# Interface substitutions in a minibinder against a Ruminococcus HTH LysR-type domain-containing protein

The binder covered a largely helical surface of its target, an HTH LysR-type domain-containing protein from Ruminococcus. This surface comprised an aliphatic patch near the N-terminus, a central leucine and phenylalanine, and the hydrophobic face of a C-terminal helix, each bordered by charged residues.

Target sequence: MKISDDELIIALLAGGSVRKAAKVLCISPQAITKRLKGDLGKRYEEERLRLFGNISDELNAASELAVSTLSDTISNTELPATIRVQAADSILRHTLRYYEAANFEKRLRALEEGGQREEL

Starting binder, 94 residues: NGLSKKDKKEAIEIIRVLAKILSAKREKDAKAVEEAVKELLDILEKLPFLNISKNLLKRFRKLLKGASKKEKEIIQEMFYTFVIQMAYARIASN

Predicted complex (target, then binder):
């Protein structure tokens, strides 16, 4: 079955990687990588930045400890650089799940309260 | 620990509805966005894959019912983003 460009973008956003998206869609990672070489890859990056681009700023605002932990892990020179980057990425992704849930409730409450007053 | 066959089927159904929203947004078709967001709300009440509470879905429906045109766009974008992030948490975090 043929997967649309928009379906592929959503699968990549939800899967977080080519490999995870390929597994969900039951297609090869190479098929995804080939489709991403053109305009679709640019569209995917734009959507990714829109959805996830401000997450580092929100982490800084929400938890000094989480930022400090990421910094300490990255700064541990006794670890190989590739492992330090992988650890930082993993911690960031797990931390984002907790912050997005809390941030989402805060934003939802704001909309519920502001819905009684229109702002222009 | 991958996704079960049932979970993959449900994930694909949710992905397809999210893709309808993305397509409608790209075409700037506000009516199509509204219809696809309603479809997303309906499918999330039916399918347990993302484990989004029925109370939360009811709150979104209430917000959309009372919303002006500009408010609807904001709420729809927020809901779309939220569902993708919940899918990320479920799929990417194996």
């Amino acid at each position: 079955m043929k997967i649309s460009d928009d379906e592929l973008i959503i699968a990549l956003l939800a899967g977080g990687s080519v490999r995870k998206a390929a597994k969900v869609l039951c297609i090869s990672p190479q098929a995804i990588t080939k489709r991403l070489k053109g305009d679709l890859g640019k569209r995917y990056e734009e959507e990714r930045l829109r959805l996830f681009g401000n997450i580092s700023d929100e982490l800084n605002a929400a938890s000094e400890l989480a930022v400090s932990t990421l910094s300490d892990t990255i700064s541990n020179t006794e670890l190989p650089a590739t492992i330090r980057v992988q650890a930082a990425d993993s911690i960031l992704r797990h931390t984002l799940r907790y912050y997005e849930a809390a941030n989402f409730e805060k934003r939802l409450r704001a909309l519920e309260e502001g819905g009684q007053r229109e702002e222009l | 620990n991958g996704l079960s066959k049932k979970d993959k089927k449900e994930a694909i159904e949710i992905i397809r509805v999210l893709a309808k929203i993305l397509s409608a947004k790209r075409e700037k078709d506000a009516k199509a966005v509204e219809e696809a967001v309603k479809e997303l709300l309906d499918i999330l009440e039916k399918l347990p894959f993302l484990n989004i509470s029925k109370n939360l879905l009811k709150r979104f429906r209430k917000l959309l019912k009372g919303a002006s045109k500009k408010e609807k766009e904001i709420i729809q974008e927020m809901f779309y983003t939220f569902v993708i992030q919940m899918a990320y948490a479920r799929i990417a975090s194996n």

Binder helix 1 lay on the N-terminal patch, helix 3 met the C-terminal helix, and helix 4 reached across all three regions. All structures were models, and effects on binding were predicted from them rather than measured. Each candidate was made from the reference, the best design up to that point, and compared with it. Residues belong to the binder unless assigned to the target.

## Ser23Asn + Arg26Glu + Phe60Asn + Glu71Gln

Arg26 formed a salt bridge with target Asp6, and Phe60 lay against target Phe104 and Leu108; Ser23 and Glu71 made only marginal contact. Were these substitutions adopted, the target was predicted to be held far more weakly. No reliable pose emerged. Plausibly, Glu26 repelled target Asp6 and polar Asn60 covered the hydrophobic face poorly.

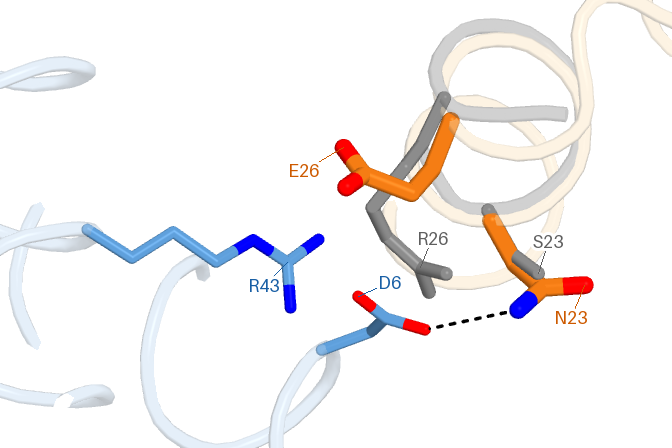
Arg26Glu and Ser23Asn near target Asp6 and Arg43, with old side chains gray, new ones orange and target residues blue. Here and below, any dashes link polar atoms that lie close in one sampled model; only those that persist from model to model count as bonds in the text.

## Leu18Arg + Phe60Ile + Ile91Pro + Asn94Glu

Leu18 contacted target Ile10, Phe60 target Phe104 and Leu108, and Ile91 target Ala14 and Gly15; Asn94 grazed target Lys20. This candidate was likely a far poorer binder than the reference. Its placement was uncertain, but a charge on the aliphatic patch and a proline in helix 4 were both possible causes.

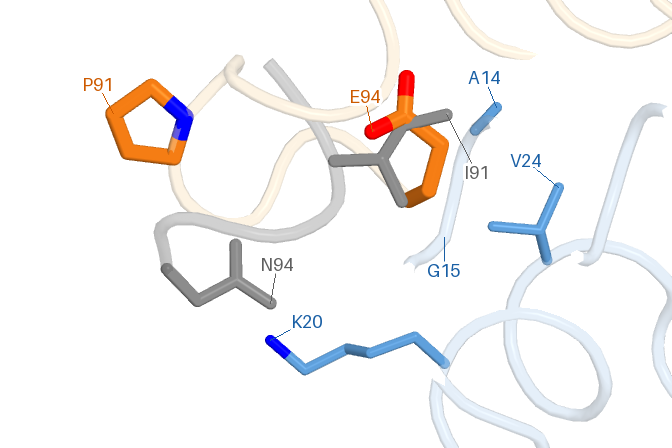
Ile91Pro and Asn94Glu, overlaid on the reference pose, with target Ala14, Gly15, Lys20 and Val24.

## Ala11Val + Ile15Phe + Ala89Gly

Ile15 nestled among target Glu7, Ile10 and Ala11, while binder Ala11 and Ala89 skimmed target Val24 and Arg97, respectively. The predicted effect on binding was strongly unfavorable. The complex could not be modelled with confidence. Phenylalanine may have been too bulky for the site, and glycine may have loosened helix 4.

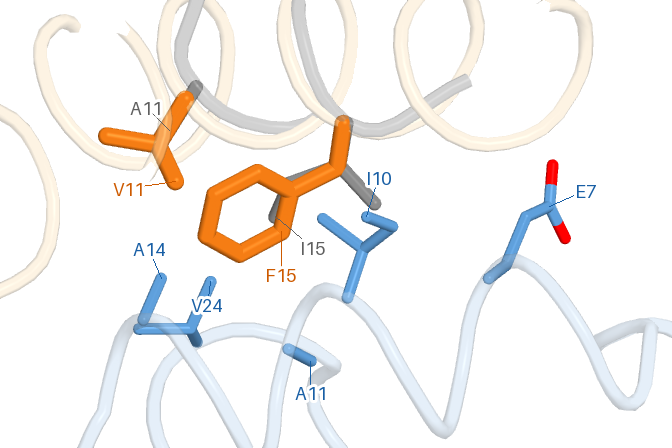
Ile15Phe and Ala11Val with target Glu7, Ile10, Ala11, Ala14 and Val24.

## Leu3Val + Ala11Pro + Ala89Ser

Leu3 and Ala11 lightly touched target Val24, as Ala89 did target Arg97. After the substitutions, the binder was expected to hold the target more loosely than the reference did. Val3 had no stable contact, Arg16 stopped packing against target Glu7, and Ile15 reached target Val24. Proline, lacking a backbone amide hydrogen, may have disturbed helix 1.

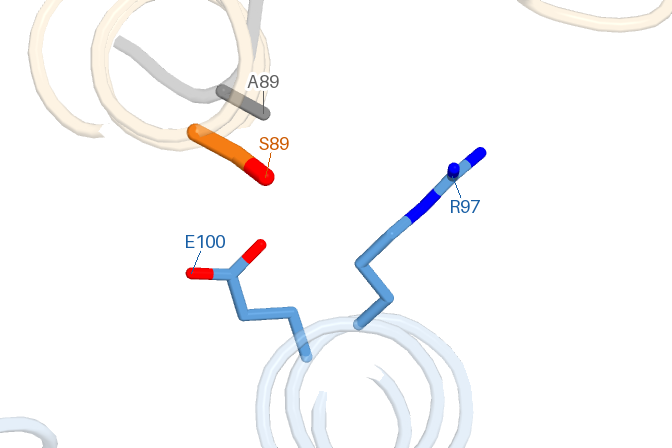
Ala89Ser beside target Arg97 and Glu100.

## Lys8Gln + Phe60Tyr + Gln85His

Lys8 scarcely reached target Lys23, Phe60 covered target Phe104 and Leu108, and Gln85 rested on target Phe52 and Glu100. Carrying these substitutions, the modelled complex appeared more stable, and the candidate became the reference.

Gln8 hydrogen-bonded to the backbone of target Lys23 and Val24. His85 bonded to the backbone of target Leu51 while packing against target Phe52, Ile55 and Glu100. Tyr60 kept target Leu108, and Phe79 and Tyr80 gained target Phe104 and Leu51, respectively. Hydrogen bonds next to hydrophobic packing may have anchored helices 1 and 4, although no substitution was tested alone.

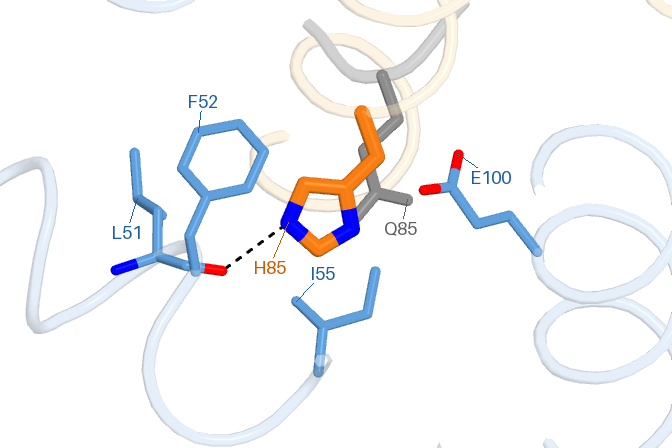
Gln85His with target Leu51, Phe52, Ile55 and Glu100.

## Ala19Gln + Asn51Gly + Leu63Phe + Ile91Leu

Ala19 sat against target Asp6 and Glu7, Leu63 against target Leu108 and Leu111, and Ile91 against target Ala14 and Gly15; Asn51 was peripheral. With this set adopted, a much weaker hold on the target was predicted. No dependable pose was found. Larger side chains at positions 19 and 63 may have pushed the helices off the target.

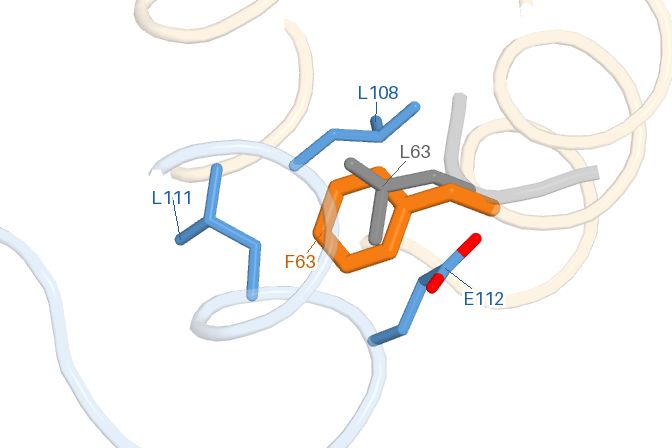
Leu63Phe, overlaid on the reference pose, with target Leu108, Leu111 and Glu112.

## Arg16His + Ala19Arg + Ile74Glu + Ser93Asp

Arg16 formed a salt bridge with target Glu7, Ala19 abutted target Asp6 and Glu7, and Ser93 touched target Arg93; Ile74 had no lasting partner. The result was likely a much poorer binder than the reference. Its pose was unresolved. Arginine at 19 suited the nearby acids in charge but perhaps not in size, and histidine at 16 would be largely uncharged.

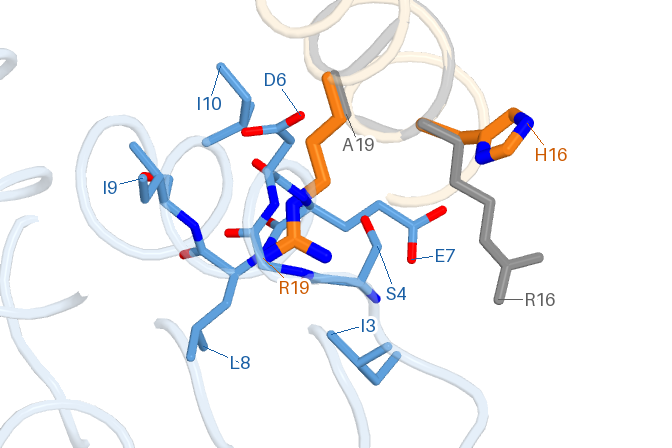
Ala19Arg and Arg16His, overlaid on the reference pose, with target residues Ile3 through Ile10.

## Ile15Ala + Glu71Leu + Phe82Ser

Ile15 contacted target Glu7, Ile10 and Ala11, and Phe82 target Glu100 and Phe104; Glu71 made no consistent contact. The computed effect was strongly unfavorable for binding. No trustworthy arrangement remained, possibly because alanine and serine removed nonpolar surface from two separate patches.

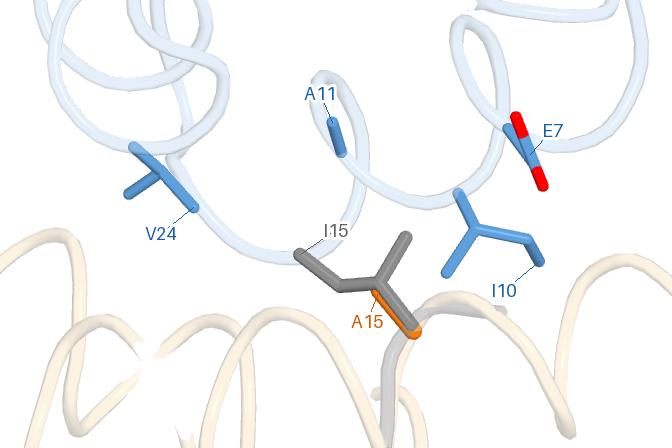
Ile15Ala, overlaid on the reference pose, with target Glu7, Ile10, Ala11 and Val24.

## Arg16Leu + Phe79Leu + Phe82Tyr

Arg16 paired with target Glu7, while Phe79 and Phe82 both met target Phe104. After these substitutions, the binder was predicted to grip the target far more loosely. It could not be placed reliably. Losing the charge at 16 or adding a hydroxyl beside target Phe104 could have contributed.

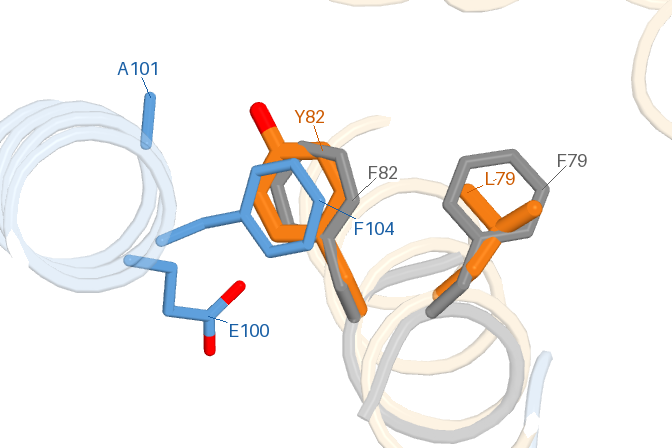
Phe82Tyr and Phe79Leu, overlaid on the reference pose, with target Glu100, Ala101 and Phe104.

## Ile12Val + Glu77Asp + Met78Leu + Phe82Met

Ile12 grazed target Val24, and Glu77 formed a salt bridge with target Arg50. Met78 contacted target Phe104, Arg107 and Leu111, and Phe82 target Glu100 and Phe104. With this set, the modelled complex appeared more stable than the reference, and all four substitutions were carried forward.

Val12 and Asp77 kept their predecessors' contacts. Leu78 lay on target Phe104, Arg107 and Leu108, and Met82 on target Phe104. Ile74 gained target Leu111, Thr81 gained target Phe104, and Asn1 made a backbone hydrogen bond to target Lys23, while Leu56 and Leu63 lost some packing. Helix 4 may have settled more closely onto the target at some expense to helix 3.

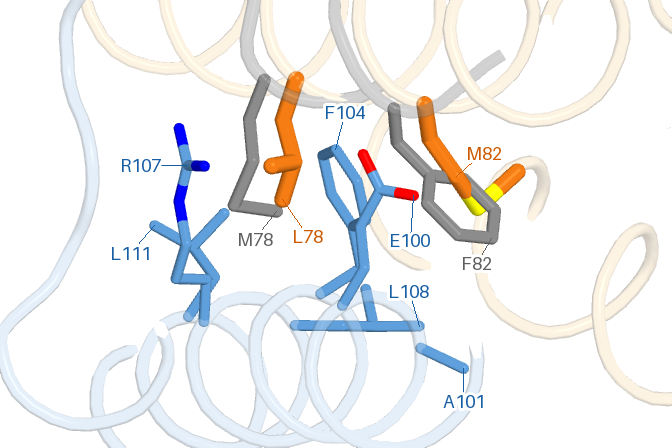
Met78Leu and Phe82Met with target Glu100, Phe104, Arg107, Leu108 and Leu111.

## Ile74Glu + Tyr88His + Asn94Gln

Ile74 touched target Leu111, Tyr88 covered target Ala14, Gly16 and Phe52, and Asn94 made a backbone hydrogen bond to target Lys20. Were the set adopted, the target was expected to be held about equally tightly, so the reference stayed. His88 retained target Ala14 and Phe52, and Gln94 kept the backbone bond. Glu74 hardly reached target Leu111, suggesting that this contact was dispensable.

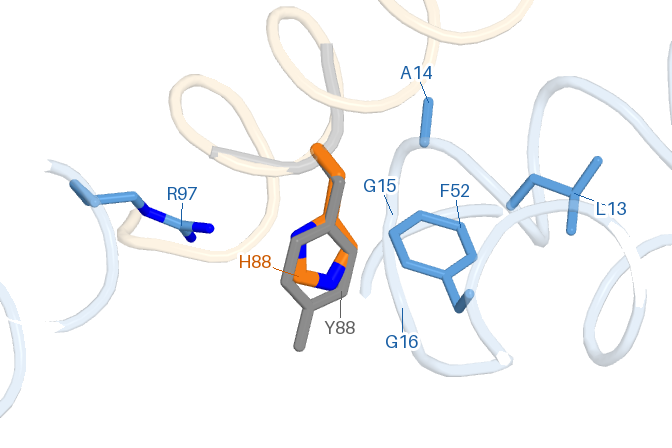
Tyr88His with target Leu13 through Gly16, Phe52 and Arg97.

## Ala19Gly + Thr81Ser + Ile84Val + Tyr88His

Ala19 met target Asp6 and Glu7, and Thr81 target Leu51 and Phe104. Ile84 lay among target Leu13, Leu51 and Phe52, the last shared with Tyr88. The candidate was likely on par with the reference, which was retained. Val84 preserved its partners, Ser81 kept target Phe104, and His88 kept target Ala14 and Phe52. Gly19 made only faint contact, perhaps offset by Ser23 settling against target Asp6.

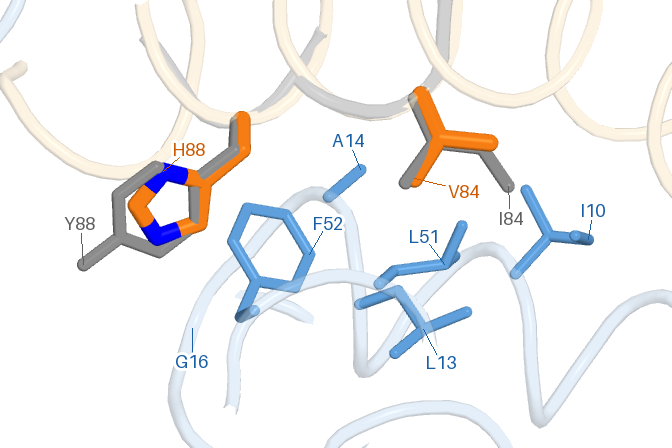
Ile84Val and Tyr88His with target Ile10, Leu13, Ala14, Gly16, Leu51 and Phe52.

## Tyr80Arg + Ile84Phe + Asn94Leu

Tyr80 spanned target Ile10 and Leu51 and hydrogen-bonded to target Glu47. Ile84 contacted target Leu13, Leu51 and Phe52, and Asn94 bonded to target Lys20. The predicted effect was highly unfavorable. Arg80 had no steady partner, Phe84 traded target Phe52 for Ile10, and Asp77 lost its salt bridge. Leu94 kept the backbone bond, so disrupted central packing was the likelier cause.

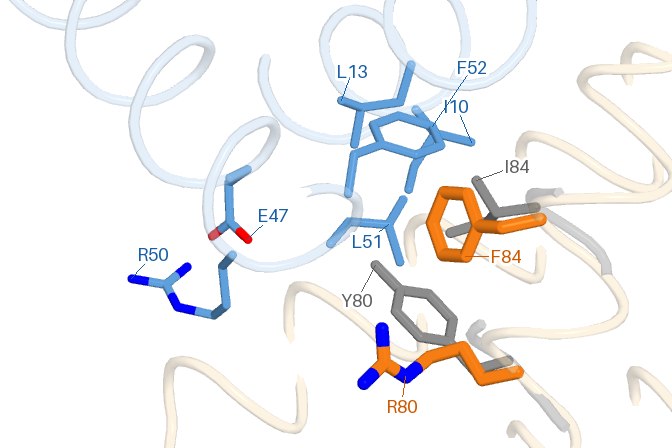
Ile84Phe and Tyr80Arg with target Ile10, Leu13, Glu47, Arg50, Leu51 and Phe52.

## Arg26Phe + Glu71Tyr + His85Ile

Arg26 paired with target Asp6 close to target Arg43, Glu71 lay near the like-charged target Glu118, and His85 bonded to the backbone of target Leu51. After substitution, the predicted hold was far looser than that of the reference. Phe26 and Tyr71 only brushed the target, Ile85 rested on target Glu100 and Phe104, and Asp77 and Tyr80 lost their polar links. The lost salt bridges and hydrogen bonds apparently outweighed any relief of repulsion.

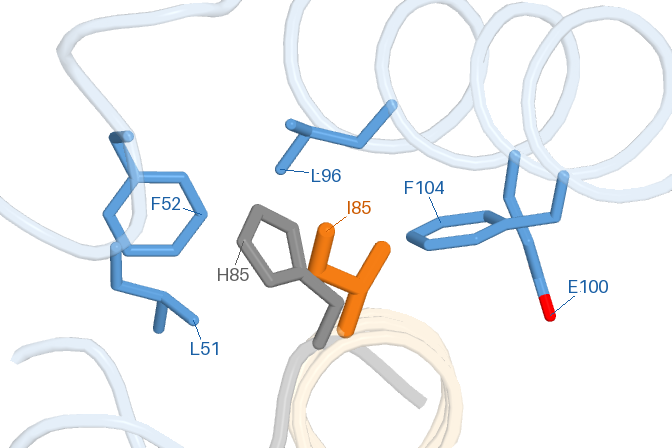
His85Ile with target Leu51, Phe52, Leu96, Glu100 and Phe104.

## Val12Tyr + Ser23Thr + Arg26Tyr + Ile75Arg

Arg26 formed its salt bridge with target Asp6, while Val12, Ser23 and Ile75 skimmed target Val24, Asp6 and Leu111, respectively. Carrying this set, the modelled complex appeared far less stable. Tyr12, Thr23 and Tyr26 hydrogen-bonded to target Glu7, Asp6 and Glu47, respectively, but the pose shifted and Arg59 lost its salt bridge to target Glu105. The new bonds seemingly could not replace the original charge pairing.

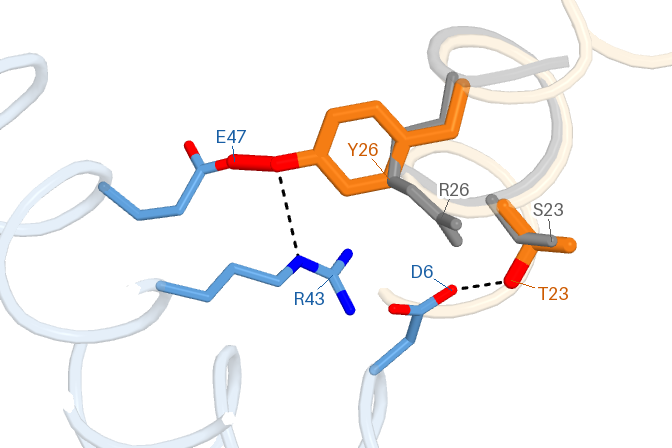
Arg26Tyr and Ser23Thr with target Asp6, Arg43 and Glu47, the reference binder overlaid on the new pose.

## Val12Phe + Leu18Ala + Leu78Val + His85Asn

Val12 grazed target Val24, Leu18 met target Ile10, Leu78 covered target Phe104, Arg107 and Leu108, and His85 bonded to target Leu51. If adopted, these substitutions were predicted to weaken the hold on the target. Phe12 reached target Ile3 and Leu25, and Ala18 still met target Ile10. However, Val78 packed only against target Leu111 and Asn85 lacked the backbone bond, either of which could explain the decline.

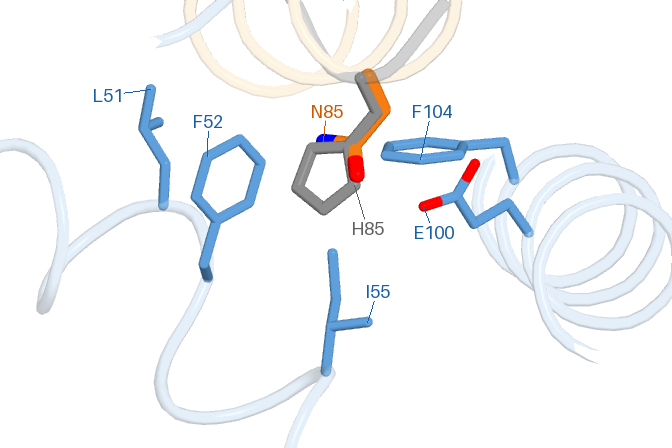
His85Asn with target Leu51, Phe52, Ile55, Glu100 and Phe104.

## Glu13Ala + Ala19Gly + Tyr88His

Glu13 had no regular partner, Ala19 abutted target Asp6 and Glu7, and Tyr88 covered target Ala14, Gly16 and Phe52. This binder was predicted to be about as good as the reference and did not replace it. Contact at Gly19 faded, while His88 kept target Ala14 and Phe52 and hydrogen-bonded to target Arg97. The smaller ring again seemed sufficient.

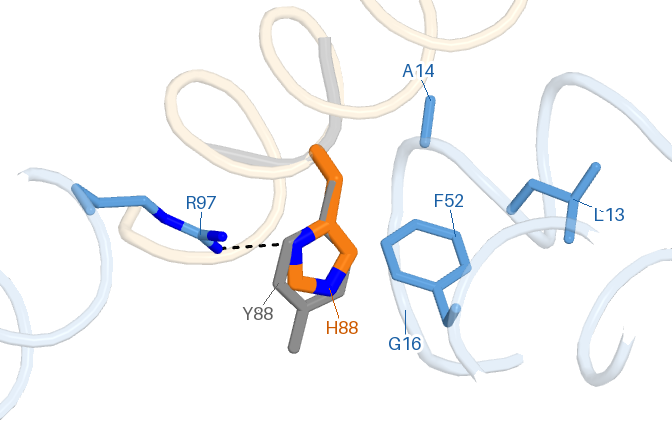
Tyr88His with target Leu13, Ala14, Gly16, Phe52 and Arg97.

## Lys25Gly + Glu71Val + Leu78Phe + His85Tyr

Lys25 and Glu71 lay near like charges, target Arg50 and Glu118, while Leu78 and His85 both contacted target Phe104. The computed effect on binding was strongly unfavorable. No convincing pose was obtained. The larger rings may have crowded the interface, and glycine may have destabilized helix 1.

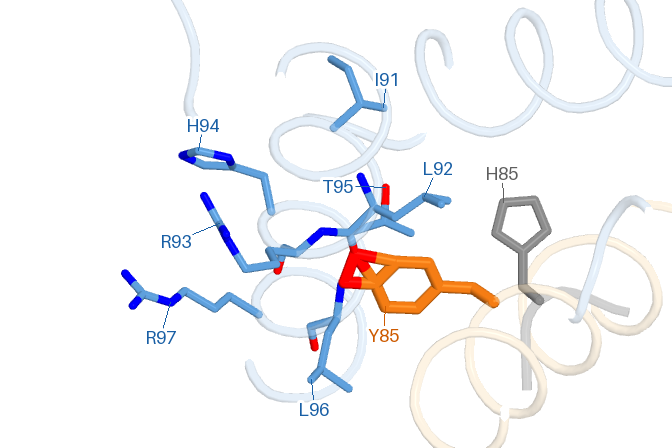
His85Tyr with target residues Ile91 through Arg97.

## Ala11Lys + Tyr60Ile + Leu78Tyr

Ala11 skimmed target Val24, Tyr60 rested on target Leu108, and Leu78 on target Phe104, Arg107 and Leu108. After these substitutions, the binder was expected to hold on more loosely than the reference. Lys11 packed against target Val24 and Tyr78 bonded to the backbone of target Phe104, but Ile60 scarcely reached target Leu108, and Ile74 and Thr81 lost contacts. The lost packing probably outweighed the gains.

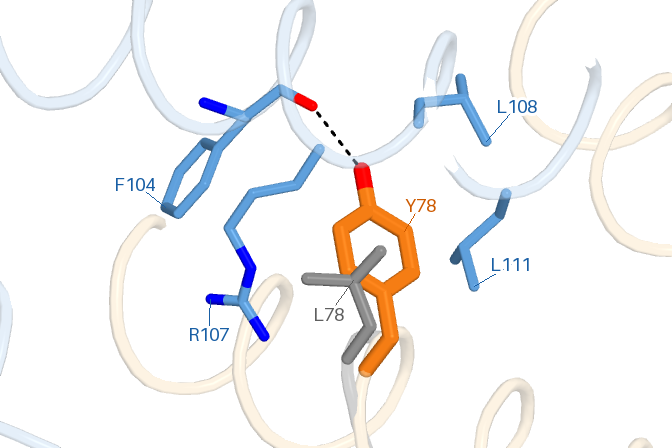
Leu78Tyr with target Phe104, Arg107, Leu108 and Leu111.

## The resulting design and the target's preferences

The best design combined Lys8Gln + Phe60Tyr + Gln85His with Ile12Val + Glu77Asp + Met78Leu + Phe82Met. It was predicted to bind far better than the starting binder, with a confidently modelled interface.

Final sequence: NGLSKKDQKEAVEIIRVLAKILSAKREKDAKAVEEAVKELLDILEKLPFLNISKNLLKRYRKLLKGASKKEKEIIQDLFYTMVIHMAYARIASN

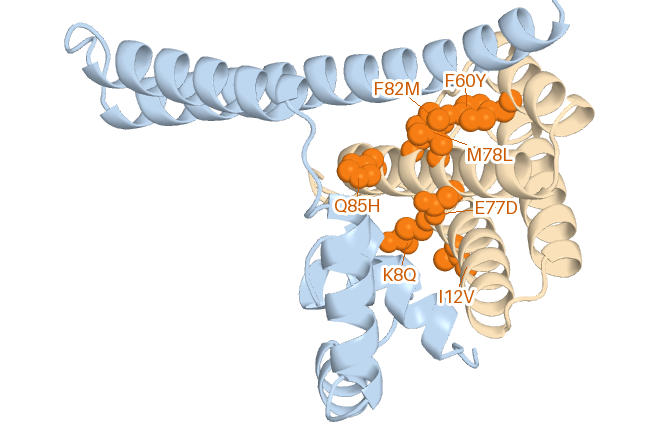
The final complex, with the target pale blue, the binder pale orange and side chains that differ from the start as orange spheres.

Because substitutions always came in groups, preferences at single positions remain inferences. On helix 1, the predictions favored aliphatic Ile15, Leu18 and Leu22 around target Ile10, a small residue at 19, and arginines at 16 and 26 facing target Glu7 and Asp6. At the center, they favored Tyr80, isoleucine or valine at 84, tyrosine or histidine at 88, and an acid at 77 opposite target Arg50. Gln8 and His85 supplied hydrogen bonds to the target backbone. Along the target's C-terminal helix, the predictions favored an aromatic ring at 60 and nonpolar Leu63, Leu78 and Met82, with Arg59 pairing with target Glu105 and Glu112.

The predictions disfavored sets that placed proline in a helix, charge at 18 or 80, or extra bulk at 15, 19, 78 or 84, as well as those that gave up Arg26 or His85. Added hydrogen bonds accompanied a predicted gain only where the hydrophobic packing and its bordering salt bridges were largely preserved.